# Mutating a nanobody against a PepSY domain protein

## The starting design

The starting design was a nanobody (VHH) modelled against a PepSY domain-containing protein from Lactobacillaceae.

Target sequence: MDNVAQQEVTQREMMKIIGLFRKNGFRGEYETFDRGEVQDEYMVVLTDEKSGVKGLFKVDLGTGSIEFQHVVMD

Starting nanobody sequence: QVKLQESGGGLVQPGESLTLSCAVSVRVEDIFVLGWYRQAPGKQREMVASIFSGGATLYLDSVKGRFTVSRDNTKNTVKLQMNSLKPEDTAIYYCNAVYTESSRAQQYWGQGTQVTVSS

Computed backbone of the complex, before any changes:
């Protein structure tokens, strides 16, 4: 696979990521979607609707995993 | 200041169950995320299970279906039900809380409780 140009996260990828968060019980507003270091990895900032707190999460669509990283403070 | 106090660790045989408990000195509903981490000898600390203020949960892939994290807002506790325990689950288990105020997030850890699964 030749060098895939850096791309923004597609709408299809965003929909898959949102579905994964919902499956795990998350509700809130998605602030940013960025690509991670490797294929199928993403960095997502989600504002939890109940608490209003922004969390940074690492998502792997290949394995279907979500990992909380840290709180995002303004 | 948030204080976390773990209990329920012990020595069990493979296939058995344990329930870990974490008593929290503030209202658990005011904490953004409460979680369980573990560290085995020679390994890095890893997240095992987390429960978020909105009720969402996350699990380490290797414990999905076997472990369940829950909280009891009335008793101000967080629990980890560990079923079908395996030798690779042997570790010190730590309770962790991420407590937020308007301009900062603070992370708190318990002292740890040993879980040993031996054949």
């Amino acid at each position: 696979m030749d060098n895939v140009a850096q791309q923004e996260v597609t709408q299809r990828e965003m929909m898959k990521i949102i579905g994964l968060f919902r499956k795990n019980g998350f509700r809130g507003e998605y602030e940013t979607f960025d690509r991670g270091e490797v294929q199928d990895e993403y960095m997502v900032v989600l504002t939890d609707e109940k608490s209003g707190v922004k969390g940074l999460f690492k998502v792997d669509l290949g394995t279907g995993s979500i990992e909380f990283q840290h709180v995002v403070m303004d | 200041q948030v204080k976390l106090q773990e209990s329920g660790g012990g020595l069990v045989q493979p296939g058995e169950s344990l329930t870990l408990s974490c008593a929290v000195s503030v209202r658990v509903e005011d904490i953004f995320v409460l979680g369980w981490y573990r560290q085995a000898p020679g390994k890095q600390r890893e997240m095992v299970a987390s429960i978020f203020s909105g009720g969402a949960t996350l699990y380490l892939d290797s414990v999905k279906g076997r472990f369940t994290v829950s909280r009891d807002n009335t008793k101000n506790t967080v629990k980890l039900q560990m079923n079908s325990l395996k030798p690779e689950d042997t570790a010190i288990y730590y309770c962790n809380a991420v407590y937020t105020e308007s301009s900062r997030a603070q992370q708190y850890w318990g002292q740890g409780t040993q879980v040993t699964v031996s054949s």

All structures and effects described here came from computation, and none was measured by experiment. Residues were numbered sequentially along each chain, not by an antibody numbering scheme.

The nanobody sat against a largely hydrophobic surface of the target's strands and nearby loops. In CDR1, Phe32 lay against target Val53, Phe68 and Val71, while Val33 also met Phe68. In CDR3, Thr100 touched target Val53 and Val71, and Ala105 rested on Val71.

CDR2 covered the adjoining area, with Phe52 against target Phe26, Phe57 and Phe68, Ala56 against target Gly25 and Phe26, and Leu58 against target Asn24, Phe26 and Ile66. Nanobody Ser53 hydrogen-bonded to target Asp48, and Thr57 made a backbone-to-backbone hydrogen bond with Asn24 in a target helix. In the framework, Arg71 stood near the like charge of target Lys50.

Each trial mutated the parent sequence, meaning the best design up to that point, and was compared with it.

## Trial 1: Ser103→Gly

With Ser103→Gly in place, the nanobody was predicted to bind about as before. Serine at this CDR3 position only grazed target Met73, and glycine did the same, so the side chain seemed to contribute little. Nanobody Arg71 no longer lay close to target Lys50, but this brought no evident gain. The parent sequence was kept.

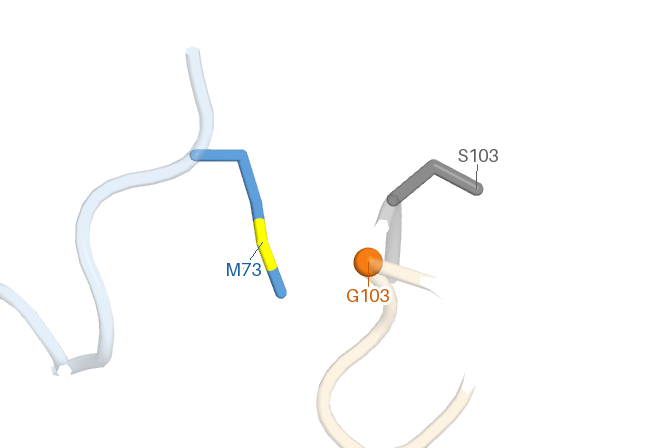
Ser103→Gly beside target Met73, with the old side chain in gray, the new one in orange and target residues in blue, as in all the close-ups. Throughout, dashed lines are the polar contacts of just the one model drawn; the description keeps to bonds found in a majority of the models.

## Trial 2: Gly54→Ala and Ser103→Gly

Gly54→Ala with Ser103→Gly amounted to a predicted setback. Position 54 in CDR2 lightly touched target Asp48 and Lys50 before and after, and position 103 still skimmed Met73. Since Ser103→Gly alone had been neutral, the alanine was the likelier cause. The contacts did not show why, but glycine allows backbone angles that other residues resist, and the loop may have needed them. Neither mutation was kept.

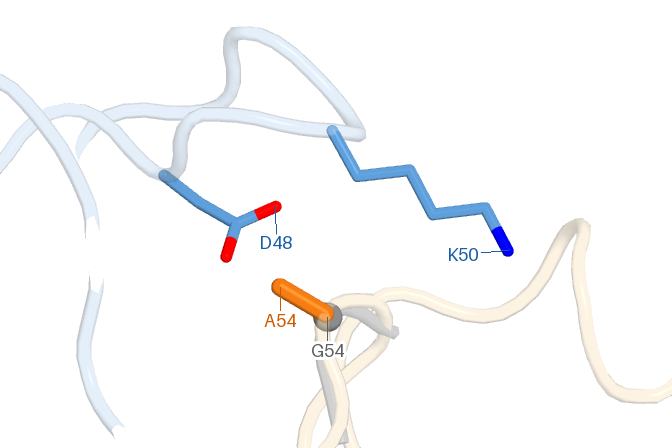
Gly54→Ala with target Asp48 and Lys50.

## Trial 3: Gly54→Asn

The Gly54→Asn variant was predicted to bind far more loosely than the parent sequence. Where glycine had sat at the edge of target Asp48 and Lys50, asparagine yielded no reliable model of the complex, so its contacts could not be read. Together with the alanine result, this suggested that the loop had little tolerance for a side chain here. Gly54 stayed.

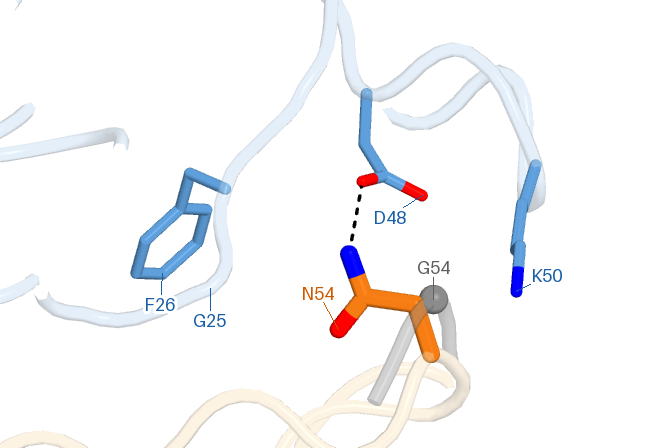
Gly54→Asn with target Gly25, Phe26, Asp48 and Lys50.

## Trial 4: Ser53→Asn

On Ser53→Asn, predicted binding stayed about level. The CDR2 serine's hydrogen bond to target Asp48 gave way to asparagine resting against Ser51 in a target loop. That bond therefore looked replaceable, as surface hydrogen bonds often are when water can satisfy the same groups. The parent sequence was unchanged.

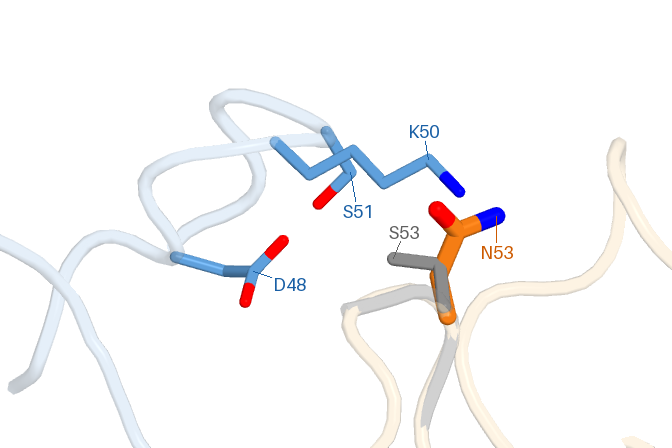
Ser53→Asn with target Asp48, Lys50 and Ser51.

## Trial 5: Phe32→Gly and Thr57→Asp

Once Phe32→Gly and Thr57→Asp were introduced, the nanobody was expected to bind much more weakly. The CDR1 ring had covered target Val53, Phe68 and Val71, whereas glycine only brushed Ser51 and Val53. In CDR2, Asp57 hardly reached target Asn24, and the backbone hydrogen bond was gone.

The wider interface shifted too. Nanobody Ser53 lost its bond to target Asp48, Thr100 left target Val71, and Arg71 moved away from target Lys50. New contacts from nanobody Val33, Met47 and Val98 to target Val53, Glu67 and Phe68, respectively, did not compensate. Either mutation could have done the damage, and both were dropped.

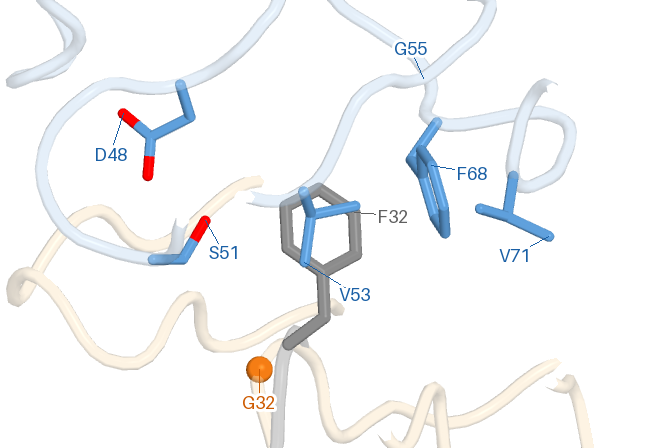
Phe32→Gly with target Asp48, Ser51, Val53, Gly55, Phe68 and Val71.

## Trial 6: Arg104→Ser

Arg104→Ser came out as a predicted improvement. Both residues made only glancing contact from CDR3 with target Met73, so the contacts did not explain the gain. Possibly a long, charged side chain with no partner on the target was a burden at the rim of the interface. Ser104 entered the parent sequence.

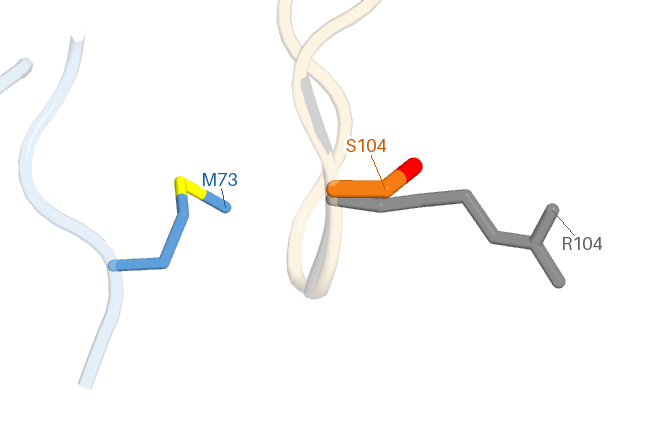
Arg104→Ser beside target Met73.

## Trial 7: Phe32→Tyr

The Phe32→Tyr variant was computed to bind more tightly than the parent sequence. In the parent model, phenylalanine lay against target Asp48, Val53, Phe68 and Val71. Tyrosine kept the hydrophobic partners but no longer pressed against Asp48. Its hydroxyl may have suited the polar border of this patch while the ring covered the nonpolar center, although no new hydrogen bond appeared. Tyr32 was carried forward.

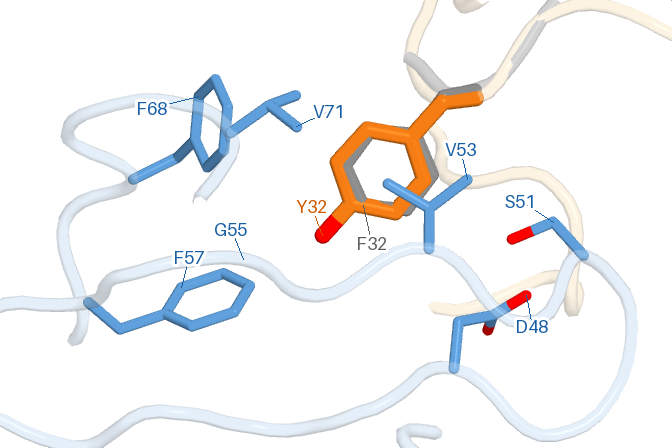
Phe32→Tyr with target Asp48, Ser51, Val53, Phe57, Phe68 and Val71.

## Trial 8: Val98→Gln and Thr100→Leu

On Val98→Gln with Thr100→Leu, both in CDR3, predicted binding went down. Valine had only skirted target Phe68 and Val71, and glutamine settled against Phe68. Leucine gave up threonine's contacts with target Val53 and Val71 and reached Met73 instead, while nanobody Tyr32 came against target Asp48. A polar amide beside an aromatic ring could have been costly, as could leaving the target valines, but the effects were not separated. The pair was discarded.

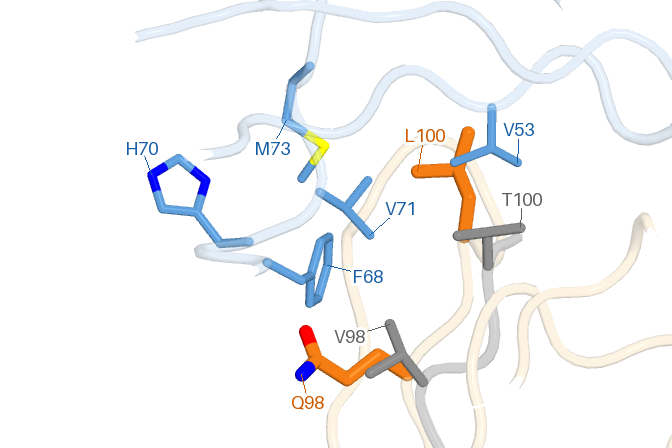
Val98→Gln and Thr100→Leu with target Val53, Phe68, His70, Val71 and Met73.

## Trial 9: Ser53→Ile and Thr100→Val

With Ser53→Ile and Thr100→Val adopted, the nanobody was predicted to bind more tightly. In the parent model, Ser53 hydrogen-bonded to target Asp48 and Ser51. Isoleucine gave up those bonds and leaned on Ser51. Val100 retained threonine's contacts with target Val53 and Val71.

Valine has nearly the shape of threonine, with a methyl in place of the hydroxyl, so it plausibly matched these nonpolar neighbors better. Neither mutation was tested alone, however, and the credit belonged to the pair. Both joined the parent sequence.

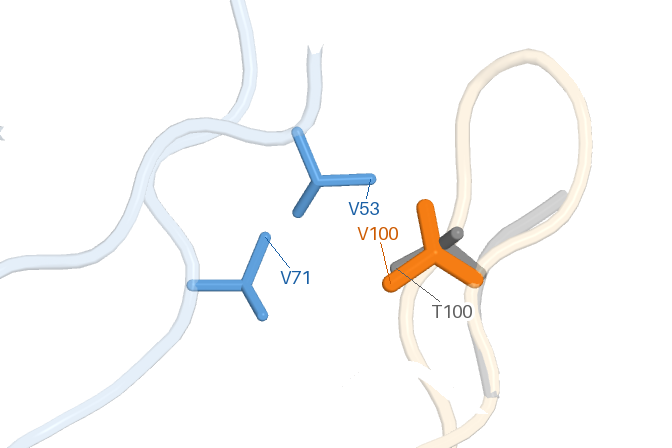
Thr100→Val with target Val53 and Val71.

## Trial 10: Leu58→Arg

Leu58→Arg was a large setback in the prediction. The CDR2 leucine had nestled among target Asn24, Phe26 and Ile66, and with arginine the complex could not be modelled with confidence. A long, charged side chain was probably a poor match for a mostly hydrophobic site that leucine fitted closely. Leu58 was retained.

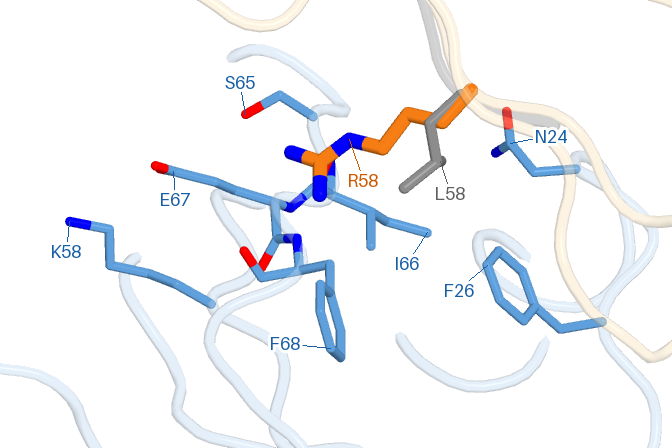
Leu58→Arg laid onto the parent's pose, with target Asn24, Phe26, Lys58, Ile66, Glu67 and Phe68.

## Trial 11: Leu58→Met

The Leu58→Met variant was expected to bind far more loosely than the parent sequence. Methionine kept target Phe26 and Ile66, lost Asn24, and extended toward Glu67 and Phe68. Hydrophobic character alone was thus not enough, and reaching new neighbors did not help. The site seemed to prefer leucine's compact, branched shape to a longer, more flexible chain. The mutation was not kept.

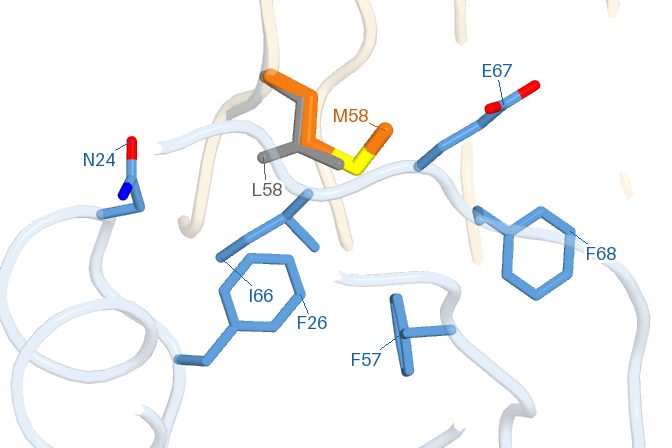
Leu58→Met with target Asn24, Phe26, Phe57, Ile66, Glu67 and Phe68.

## Trial 12: Tyr32→Val

On Tyr32→Val, predicted binding fell sharply. Valine still met target Val53 but no longer reached Phe68 or Val71, and nanobody Val100 lost its hold on target Val53 and Val71 as well. Elsewhere, nanobody Met47 met target Glu67, Leu58 met target Phe57, and Lys64 hydrogen-bonded to the backbone of target Gly64. These changes suggested that the nanobody had shifted, and that the ring had helped seat CDR3 as well as covering the patch. Tyr32 stayed.

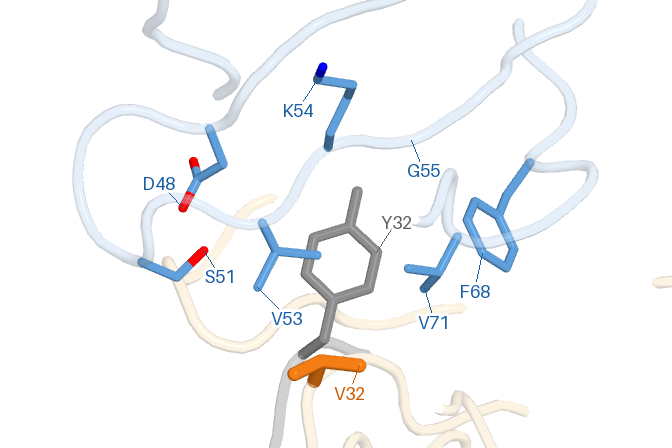
Tyr32→Val with target Asp48, Ser51, Val53, Phe68 and Val71.

## Trial 13: Ala56→Phe

Once Ala56→Phe was made, the nanobody was predicted to bind more weakly. The CDR2 alanine had rested on target Gly25 and Phe26, and phenylalanine added Phe21, Asn24 and Phe57. Its neighbors paid for this: nanobody Phe52 lost target Phe26, while Leu58 lost target Asn24 and Phe26 and picked up Phe57. The bulky ring apparently displaced side chains that had already fitted well. The parent sequence kept Ala56.

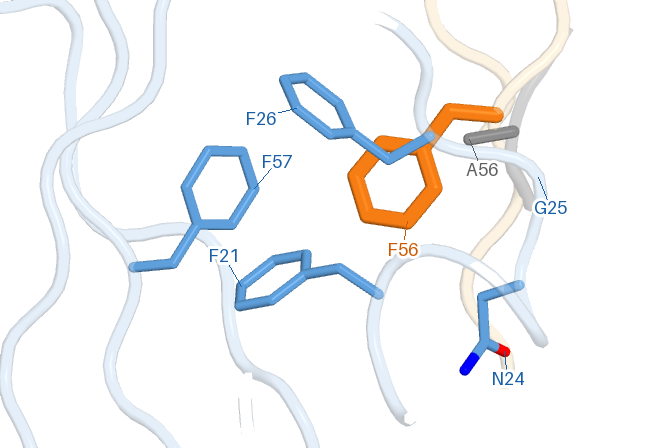
Ala56→Phe with target Phe21, Asn24, Gly25, Phe26 and Phe57.

## Trial 14: Tyr32→Met and Ser103→Tyr

Tyr32→Met with Ser103→Tyr proved a major predicted setback. No dependable binding arrangement emerged to compare with Tyr32 on target Val53, Phe68 and Val71, or with Ser103 at the fringe of Met73. Loss of the CDR1 ring was consistent with the earlier valine result, but the added bulk in CDR3 could also have interfered. Both mutations were left behind.

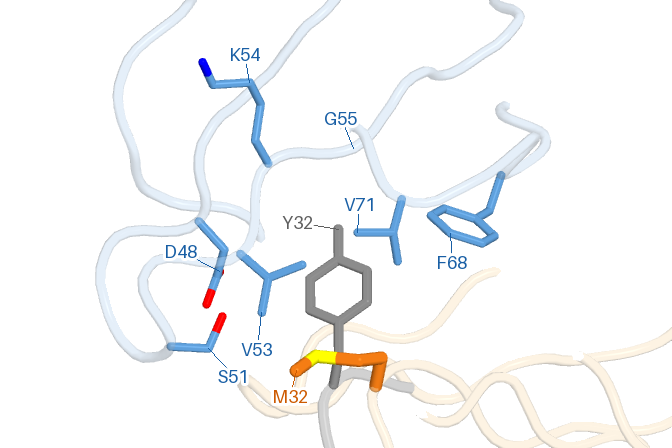
Tyr32→Met with target Asp48, Ser51, Val53, Phe68 and Val71.

## Trial 15: Tyr32→Gly and Ile53→Gly

The variant with Tyr32→Gly and Ile53→Gly was computed to bind much more loosely than the parent sequence. Gly32 left target Phe68 and Val71 and only grazed Ser51 and Val53, while Gly53 kept just a trace of isoleucine's contact with target Ser51. Nanobody Val100 again came off the target valines, although Phe52 gained target Val53 and Leu58 gained target Phe57. Removing both side chains probably stripped away packing and loosened the loops, in shares that could not be assigned. The parent sequence stood.

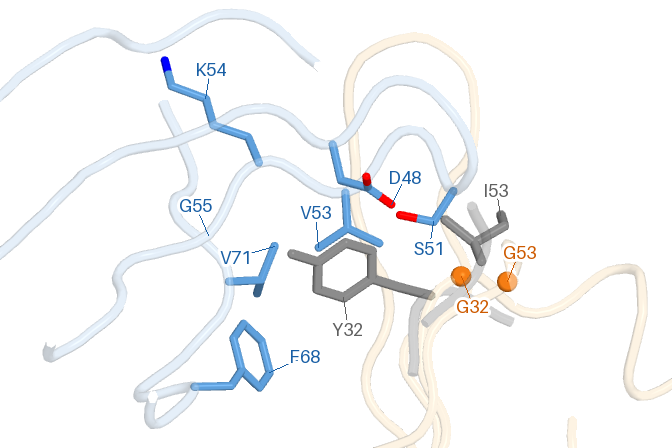
Tyr32→Gly and Ile53→Gly with target Asp48, Ser51, Val53, Phe68 and Val71.

## Trial 16: Tyr32→Phe

On the reversion Tyr32→Phe, predicted binding went down. Both rings lay against target Val53, Phe68 and Val71, so the contacts left the difference unexplained. The result nevertheless agreed with trial 7, showing the same preference for the hydroxyl now that Ile53 and Val100 were present. Tyr32 was retained.

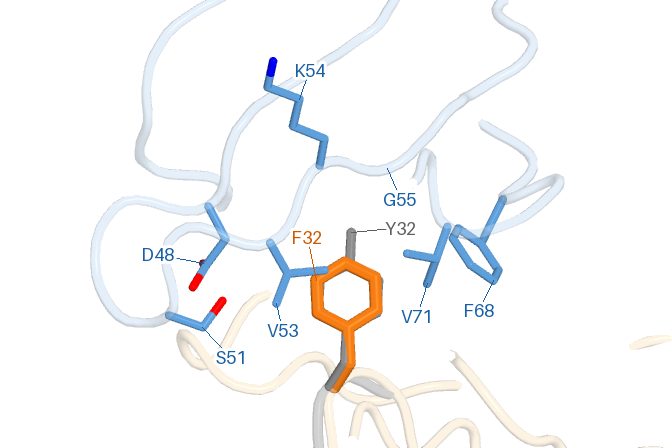
Tyr32→Phe with target Asp48, Ser51, Val53, Phe68 and Val71.

## Trial 17: Tyr32→Phe and Ala105→Ser

With Tyr32→Phe and Ala105→Ser together, the nanobody was expected to bind more loosely. Phenylalanine kept tyrosine's partners, and serine in CDR3 rested on target Val71 as alanine had. The reversion alone had already been unfavorable, so serine evidently did not rescue it, and any cost of its own remained unclear. Neither mutation was adopted.

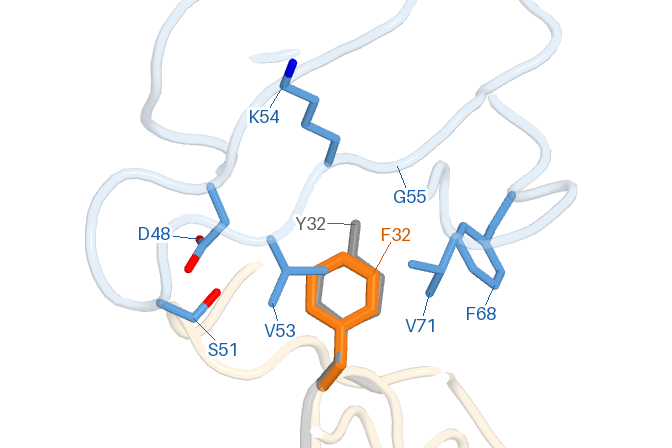
Tyr32→Phe, from the variant that also carried Ala105→Ser, with target Asp48, Ser51, Val53, Phe68 and Val71.

## Trial 18: Ala56→Asn and Leu58→Trp

Ala56→Asn with Leu58→Trp amounted to a large predicted loss. The original CDR2 residues had sat on either side of Thr57 and shared target Phe26, with alanine also meeting Gly25 and leucine meeting Asn24 and Ile66. The variant could not be placed reliably on the target. Enlarging both residues may have overcrowded this area, though neither could be blamed individually. The parent sequence was kept.

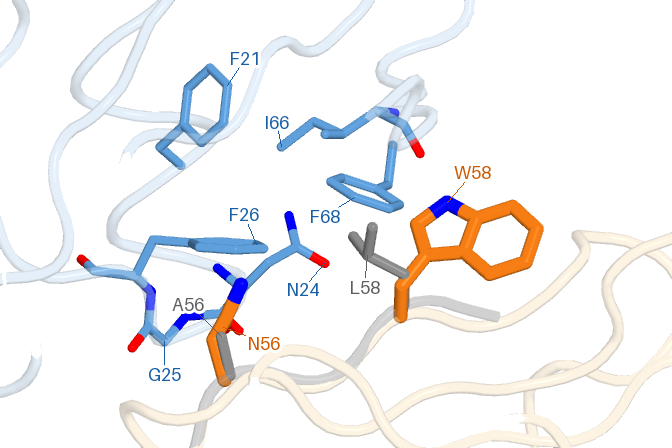
Ala56→Asn and Leu58→Trp laid onto the parent's pose, with target Phe21, Asn24, Gly25, Phe26, Ile66 and Phe68.

## The final design

The best design overall came from trial 9 and carried Phe32→Tyr, Ser53→Ile, Thr100→Val and Arg104→Ser. It was predicted to bind far better than the starting design, and its interface was modelled with confidence.

Final nanobody sequence: QVKLQESGGGLVQPGESLTLSCAVSVRVEDIYVLGWYRQAPGKQREMVASIFIGGATLYLDSVKGRFTVSRDNTKNTVKLQMNSLKPEDTAIYYCNAVYVESSSAQQYWGQGTQVTVSS

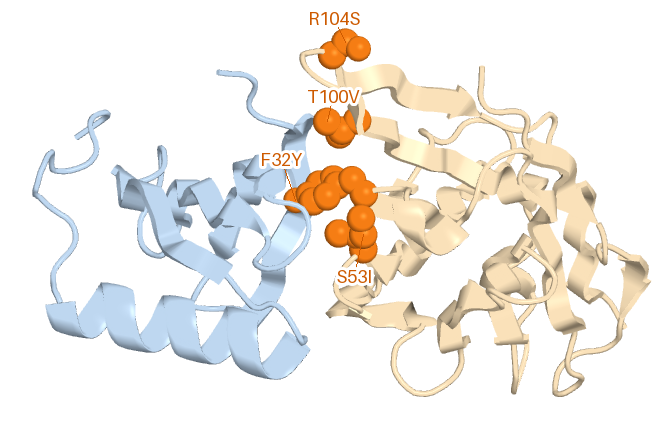
The final complex, with the target in pale blue, the nanobody in pale orange and the side chains that differ from the start as orange spheres.

## What this target wants from a binder

The predictions favored close-fitting cover of adjoining hydrophobic patches. Over target Val53, Phe68 and Val71, they favored an aromatic ring at nanobody position 32, with tyrosine ahead of phenylalanine. Val33, Val100 and Ala105 supported it with small nonpolar side chains.

Around target Phe26, Phe57 and Ile66, the favored arrangement was nanobody Phe52, a small Ala56 and a branched Leu58, with the Thr57 backbone bonded to target Asn24. Phe52 and Val33 were never varied, so their importance was inferred from contacts alone.

At the rim, the predictions favored glycine at nanobody position 54 and serine over arginine at 104. Position 53 did not need its hydrogen bond to target Asp48, and isoleucine there did well in combination with Val100.

The changes to avoid, by these predictions, were removing the ring at 32, adding a side chain at 54, enlarging 56, and replacing Leu58 with a longer or charged residue. Extra contacts were no guarantee of tighter predicted binding, especially when they came at the expense of neighbors that already fitted.